Minibinder substitutions against a Myxococcales YbjN domain-containing protein

The starting design was a 64-residue minibinder, modelled with its first helix lying across the strands of a YbjN domain-containing protein from a Myxococcales bacterium. All structures and outcomes here are computational predictions; none comes from an assay.

Target sequence: MSKISCNELIHQIKGALGVIIRDAEVDIDTEDMAALSFQHPGHKATVFVFVEQGDKRQPLASLAIFVLIDDWADVQQDLAKVTKLLQLNTALMSCSIGVLQLNADEQITALCRRLPVAEVAPEDVMELVEGMIWEYANAAGFIEQAQPSEG

Starting design: MKFDFSDSGYSGDQALFMLAQKVKEYRKLKKEFGADSEEAKKVRKIIEDNFKDFRDFDAIKKKL

Here is the predicted structure of the unmutated complex.
């Protein structure tokens, strides 16, 4: 597969989003690395989309989607909440929950998904984001129903 | 304790996410207060000091 232009792809994605998302911003815009971000209108979640050129560690160009969920500070001191997040990870089919560093002192939880660029059309990115959010919401509801009461 | 990004060629999605967030913060401050403001200059220095080992960083810096 030929080398891709990451900034061209990120602008194609921004264009495809533009039907619904007016505030998408390209944060990084180079041949080998590009990023955009936007606020999801229905869920008020911040979304990041990254495109990275292949290198010796990962030879295929990749697309990553992060959907920010919740401050890690609300979770980190409550083992039951941490346990539920880990349980949610076993129920998710196409994404995972991770913890991202916002700055030196702040972390946030996010839904994370990575795909080879060859598997993603720019016009499908919003559908991928919606699917991640749906998976998360459905898994959270399923685990709440299946969990026995804690005494 | 300080987060140090300079030890790897790139540390995957974590470092890229932090870079994107800082660039976004810098551009907001530049627009609101100007590139010569202390607020904007502080964030620009953080970007330059902590992400200098990133792929294409010279191109990223030029586009700030």
């Amino acid at each position: 597969m030929s080398k891709i232009s990451c900034n061209e792809l990120i602008h194609q994605i921004k264009g495809a989003l533009g039907v619904i998302i007016r505030d998408a911003e390209v944060d990084i815009d180079t041949e080998d690395m590009a990023a955009l971000s936007f606020q999801h209108p229905g869920h008020k979640a911040t979304v990041f989309v990254f495109v990275e050129q292949g290198d010796k560690r990962q030879p295929l160009a990749s697309l990553a989607i992060f959907v920010l969920i919740d401050d890690w500070a609300d979770v980190q001191q409550d083992l039951a909440k941490v346990t539920k997040l880990l349980q949610l990870n076993t129920a998710l089919m196409s994404c995972s929950i991770g913890v991202l560093q916002l700055n030196a002192d702040e972390q946030i939880t996010a839904l994370c998904r990575r795909l080879p660029v060859a598997e993603v059309a720019p016009e499908d990115v919003m559908e991928l984001v919606e699917g991640m959010i749906w998976e998360y919401a459905n898994a959270a509801g399923f685990i709440e129903q299946a969990q026995p009461s804690e005494g | 304790m300080k987060f140090d990004f300079s030890d790897s060629g790139y540390s995957g999605d974590q470092a890229l996410f932090m870079l994107a967030q800082k660039v976004k913060e810098y551009r907001k401050l530049k627009k609101e207060f100007g590139a010569d403001s202390e607020e904007a200059k502080k964030v620009r220095k953080i970007i330059e000091d902590n992400f200098k080992d990133f792929r294409d960083f010279d191109a990223i810096k030029k586009k700030l």

On that helix, the binder's Leu16, Phe17 and Ala20 covered a hydrophobic patch around target Phe48 and Phe50. Binder Lys24, the loop from Phe54 to Asp56 and the third helix met the target's acidic edge, from Glu25 to Asp32. Each step made substitutions in the baseline, the best binder up to that point.

Step 1 combined Ala20Phe with Arg55Asn and ranked worse, with no reliable pose. Ala20 had nestled against target Ile28, Phe48 and Phe50, where a ring might not fit. The binder's loop residue Arg55 had formed a salt bridge with target Asp55, which neutral asparagine cannot do. Either change could have been responsible.

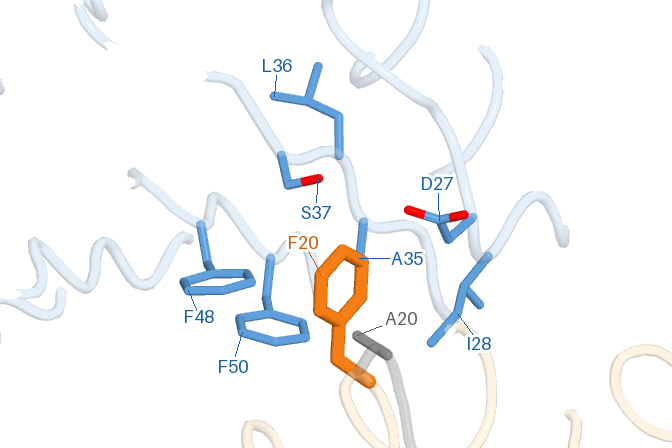
Ala20Phe near target Ile28, Phe48 and Phe50, with the old side chain gray, the new one orange and target residues blue. These views use one predicted model apiece and draw its polar contacts as dashes; only those that persist from model to model count as bonds in the text.

Step 2, Gln21Arg with Lys63Pro, was predicted to diminish binding greatly, and its placement was uncertain. Gln21 had rested on target Phe48 and Leu102, nonpolar surroundings for a charge. Lys63 had hydrogen-bonded to the backbone of target Asp29, and proline may also have distorted the binder's third helix.

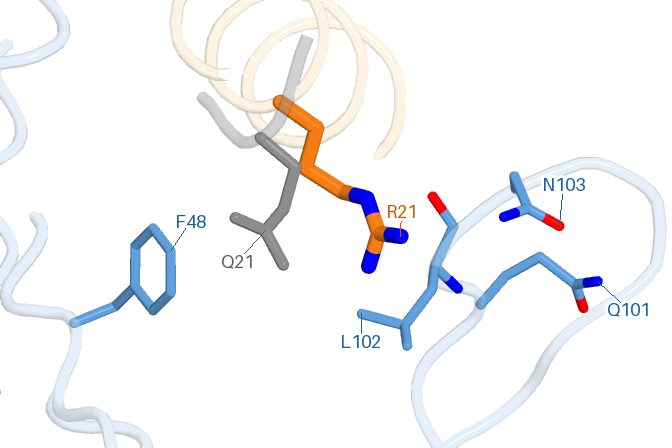
Gln21Arg, overlaid on the earlier pose, near target Phe48 and Leu102.

In step 3, Arg55Gln and Ile60His had a strongly negative predicted effect, leaving no dependable model of the complex. The loop lost its positive charge, while a polar ring replaced the third-helix isoleucine that had covered target Ile28 and Thr30. Their effects could not be separated.

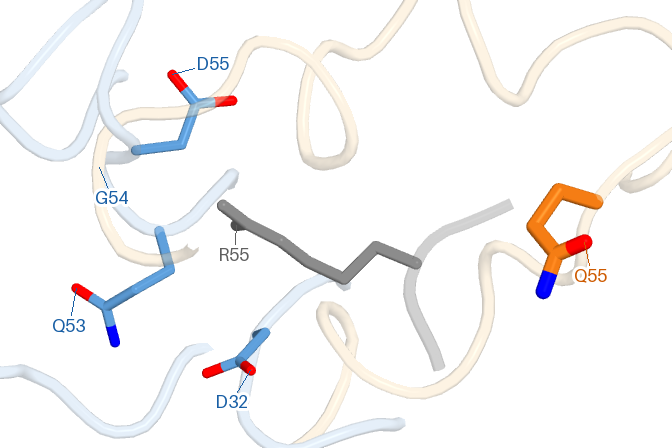
Arg55Gln, overlaid on the earlier pose, near target Asp32, Gln53 and Asp55.

Step 4 paired Phe3Pro with Lys24Leu and was predicted to be damaging. No trustworthy pose emerged. Phe3 had only grazed target Gln101, whereas Lys24 had formed salt bridges with target Glu25 and Asp27 and a hydrogen bond to Ser37. Leucine can supply none of these, making it the likelier cause.

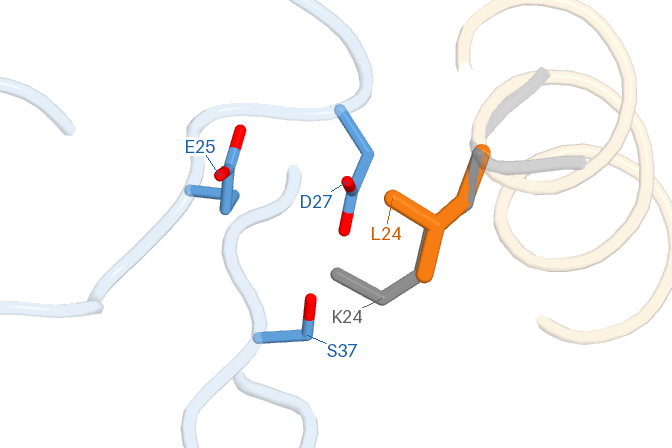
Lys24Leu near target Glu25, Asp27 and Ser37.

With Arg55Phe alone in step 5, the modelled interaction got much weaker and the pose became uncertain. Besides its salt bridge, the arginine had hydrogen-bonded to the backbone of target Asp32, Gln53 and Gly54. A phenyl ring has neither charge nor hydrogen-bond donors, so it probably suited these acidic loops poorly.

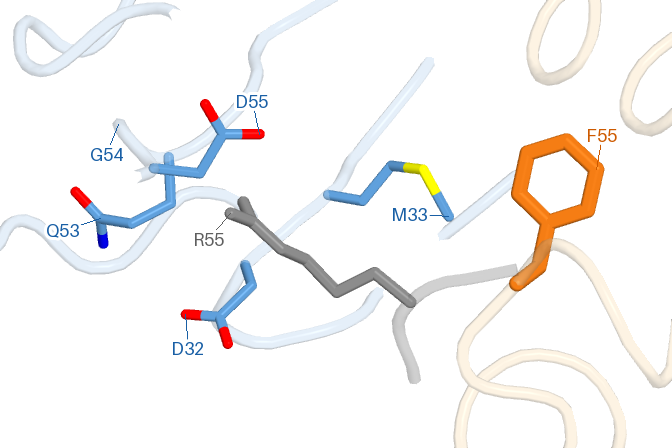
Arg55Phe, overlaid on the earlier pose, near target Asp32, Gln53, Gly54 and Asp55.

Step 6, Phe17Tyr with Phe54Leu, ranked far worse and could not be placed reliably. Phe17 had sat among target Phe48, Phe50, Leu68, Leu100 and Leu102, where an added hydroxyl might be buried without a partner. Shrinking Phe54 may also have loosened the binder's hold on target Met33.

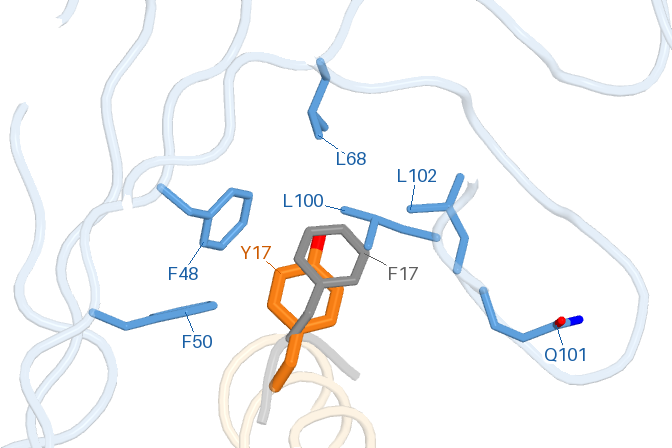
Phe17Tyr, overlaid on the earlier pose, near target Phe48, Phe50, Leu68 and Leu100.

Val23Trp, in step 7, was predicted to be severely damaging, with no settled pose. The first-helix valine had only brushed target Asp27, so lost contacts did not explain the result. Tryptophan may have been too bulky for the interface or the binder's own fold.

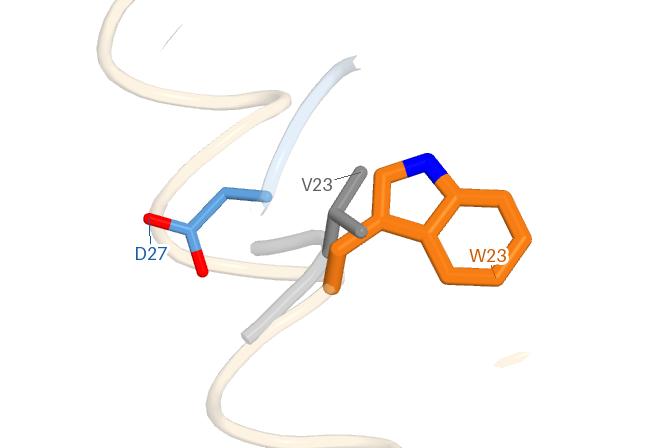
Val23Trp, overlaid on the earlier pose, near target Asp27.

For Gln14Tyr and Leu19Val in step 8, the predicted effect was negative and the pose doubtful. Gln14 had lain against target Leu100, and Leu19 against target Ile28. Tyrosine adds bulk, and valine is shorter and less suited to helices than leucine, but neither explanation was tested alone.

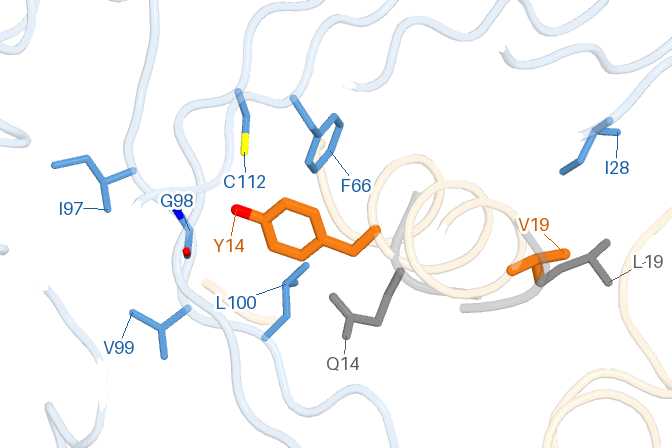
Gln14Tyr and Leu19Val near target Leu100 and Ile28.

Step 9, Val23Ile, was predicted to be tolerated, ranking about level with the baseline. The slightly longer side chain reached target Ile28 without evident benefit, and the starting design remained the baseline.

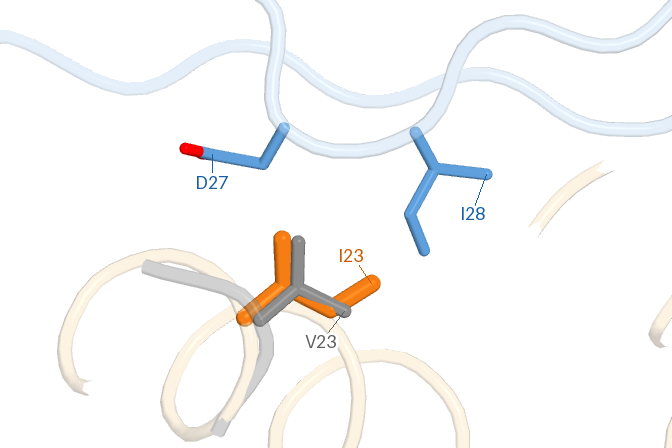
Val23Ile near target Asp27 and Ile28.

Step 10 introduced Gln21His and Ala59Gln, ranked better and became the baseline. His21 still lay on target Phe48 and Leu102, and Gln59, in the third helix, on target Thr30. Binder Lys24 gained packing against target Ser37 but lost its salt bridge to Asp27. With the substituted positions keeping the same partners, the contacts offered no clear explanation.

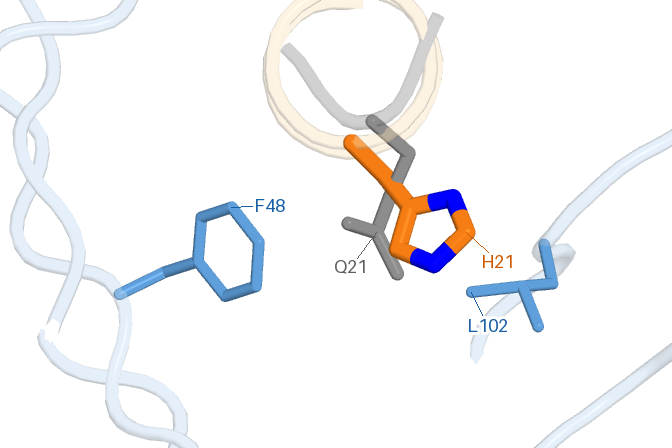
Gln21His near target Phe48 and Leu102.

In step 11, Asp13Phe was predicted to boost binding and was carried forward. This first-helix aspartate had formed a salt bridge with target Arg114 but sat close to the like-charged Glu52. Phenylalanine instead packed against both, and against target Phe50, Ser62, Leu63 and Ala64. Broader packing and relief from repulsion probably outweighed the lost salt bridge.

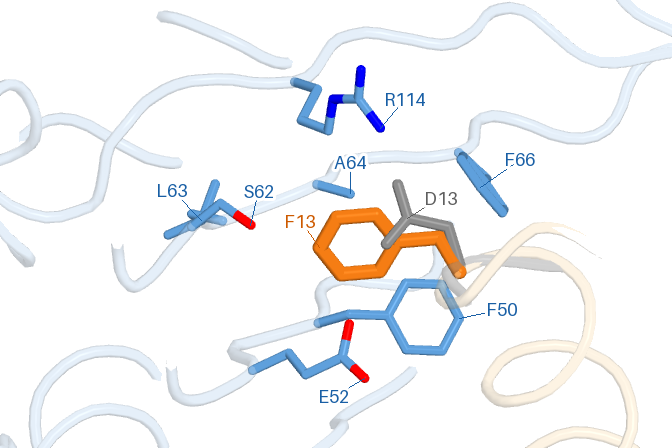
Asp13Phe near target Phe50, Glu52, Ala64 and Arg114.

Leu16Ser with Lys22Met, in step 12, left the modelled interaction about unchanged and was not kept. Ser16 gave up leucine's contacts with target Ile28 and Met33, but stayed on Phe50 and hydrogen-bonded to Glu52. Met22 settled against target Asn103, which lysine had scarcely reached. Gains and losses may have cancelled.

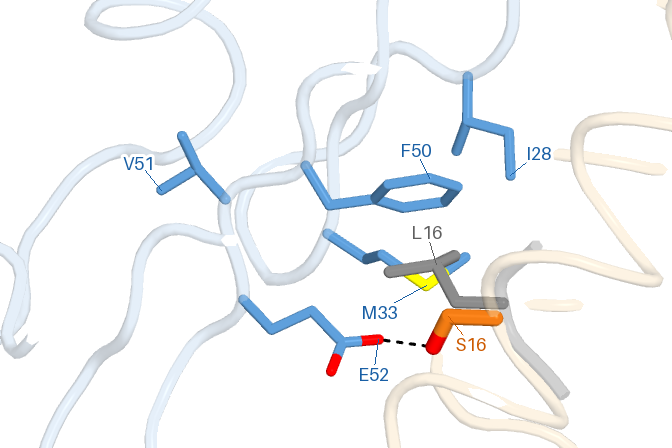
Leu16Ser near target Ile28, Met33, Phe50 and Glu52.

Step 13, Ser8Asn with Leu19Ala, ranked about the same, so the baseline stood. Asn8, in a binder loop, only skimmed target Arg57, and Ala19 largely let go of target Ile28. Binder Arg55 gained a salt bridge to target Glu52. A large side chain at position 19 therefore seemed dispensable, at least in this pairing.

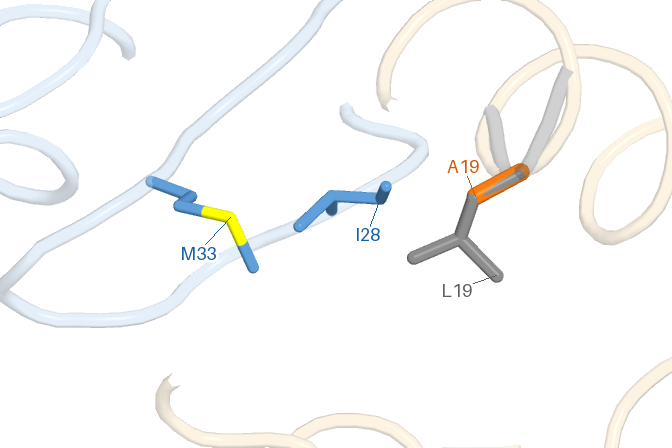
Leu19Ala near target Ile28 and Met33.

Step 14 combined Phe17Glu with Arg55Phe, and the modelled interaction got far weaker, with no credible pose. Glutamate put a charge where Phe17 had met hydrophobic target residues, now including Phe66 and Ile108. That was probably costly, but Arg55Phe had been very damaging by itself in step 5, so the glutamate's share was unknown.

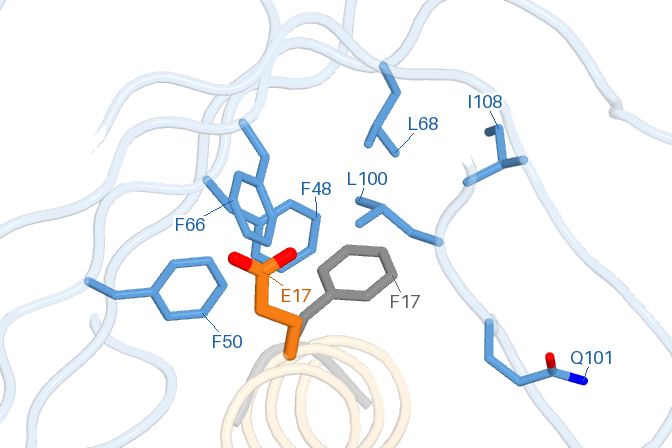
Phe17Glu, overlaid on the earlier pose, near target Phe48, Phe50, Phe66 and Ile108.

Gln14Asp and Lys63Glu, in step 15, were predicted to diminish binding. The shorter Asp14 lost the hydrogen bond to the backbone of target Gln101 and most of the packing on Leu100 and Gln101. Glu63 lost lysine's salt bridge and backbone hydrogen bond with target Asp29, which plausibly repelled it.

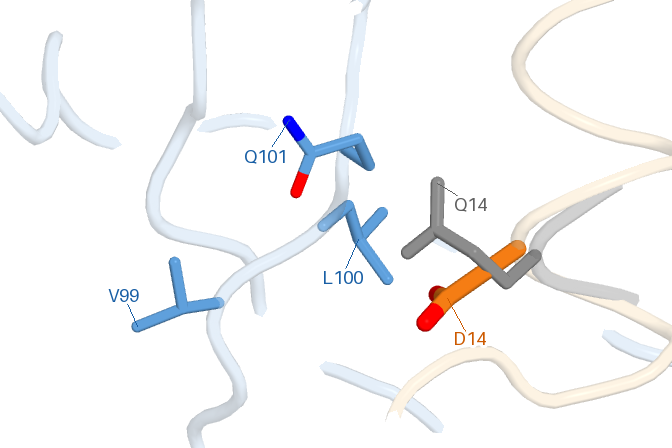
Gln14Asp near target Val99, Leu100 and Gln101.

In step 16, Gly12Met and Leu16Met were predicted to be advantageous, and both entered the baseline. Gly12 had hardly reached target Glu52, whereas Met12 lay against it and Met33. Met16 kept leucine's contacts with target Ile28, Met33 and Phe50 and added Glu52. The flexible side chains may have filled this surface better, and replacing glycine may have steadied the first helix.

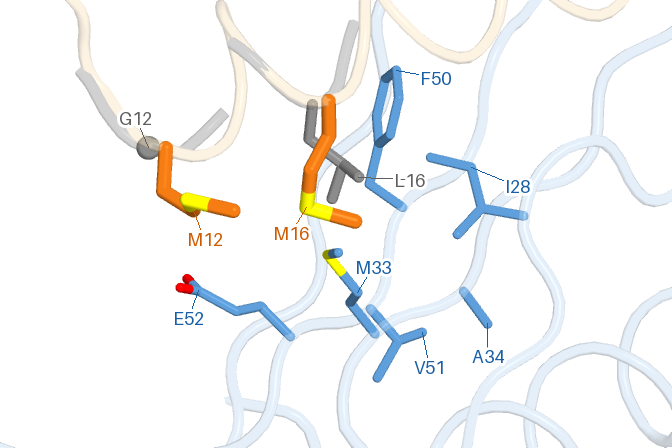
Leu16Met and Gly12Met near target Ile28, Met33, Phe50 and Glu52.

Step 17, Arg27Gln with Phe54Leu, had a strongly negative predicted effect. Gln27 lost the arginine's hydrogen bond to the backbone of target Val26 and found no steady partner, while Leu54 made only marginal contact with target Met33. Phe54Leu had also featured in the large decline of step 6, which cast suspicion on it without isolating it.

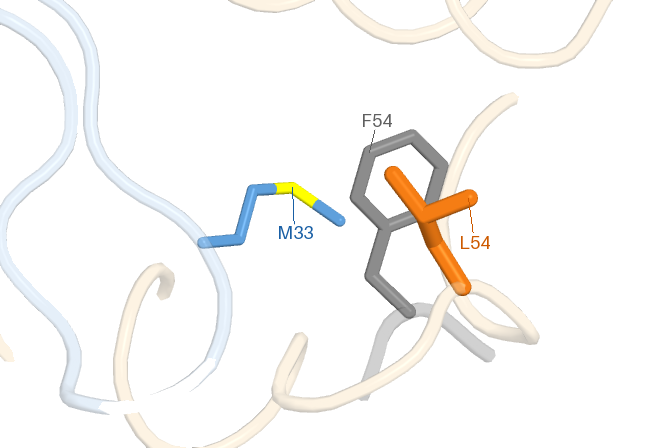
Phe54Leu near target Met33.

Phe13Pro with Arg55Lys, in step 18, ranked worse. Proline gave up nearly all of the ring's packing around target Phe50, Glu52 and Arg114, and may have disturbed the first helix. Lys55 kept the arginine's contact with target Asp32 and added a salt bridge to it, so proline seemed the likelier cause.

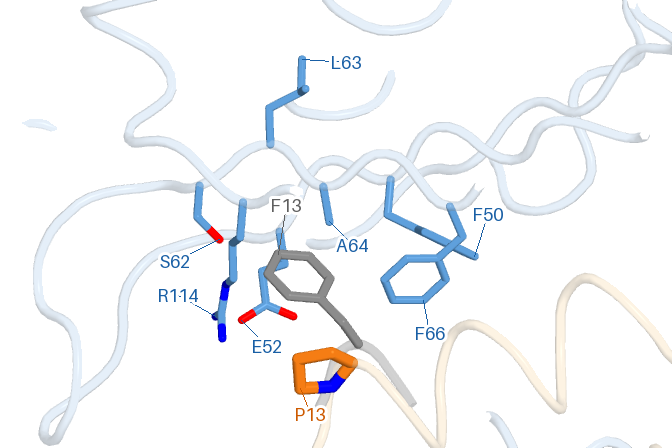
Phe13Pro near target Phe50, Glu52, Phe66 and Arg114.

With His21Val and Lys63Gln in step 19, the modelled interaction got stronger, and both were kept. Val21 touched target Phe48 as well as Leu102, whereas histidine had by then touched only Leu102. Gln63 lost the salt bridge to target Asp29 but retained the packing and backbone hydrogen bond. Binder Lys24 regained its salt bridge to target Asp27. Valine plausibly suited the nonpolar site, though neither substitution was tested alone.

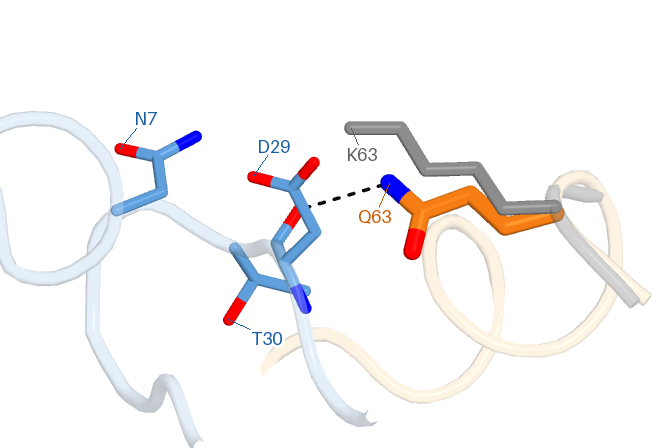
Lys63Gln near target Asp29 and Thr30.

The step 19 design was the best overall, ranking far better than the start with a confidently predicted interface. It carried Gly12Met, Asp13Phe, Leu16Met, Gln21Val, Ala59Gln and Lys63Gln.

Final design: MKFDFSDSGYSMFQAMFMLAVKVKEYRKLKKEFGADSEEAKKVRKIIEDNFKDFRDFDQIKKQL

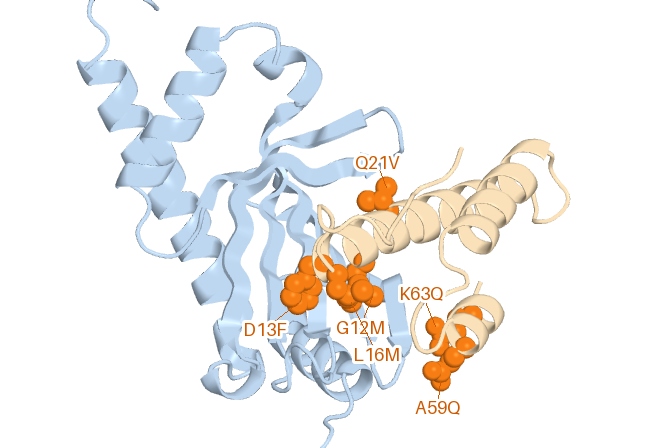
The final complex, with the target pale blue, the binder pale orange and side chains that differ from the start as orange spheres.

Overall, the predictions favored a hydrophobic first-helix face over the target's strands. Binder Phe13 and Phe17 carried the broadest packing, on and around target Phe50, and Asp13Phe was the only gain traced to a single substitution. The favored flanking residues were methionines at binder positions 12 and 16, a small alanine at 20, valine at 21 and Gln14 reaching the backbone of target Gln101.

Along the target's acidic edge and loops, the predictions favored positive side chains at binder positions 24, 27 and 55, phenylalanine at 54 against target Met33, and isoleucine at 60 against target Ile28. Binder position 63 appeared to need a hydrogen-bond donor more than a charge. The predictions argued most directly against tryptophan at 23 and phenylalanine at 55. With less certainty, because these came in pairs, they also disfavored helix prolines, acidic residues at 14 and 63, and polar additions at 17.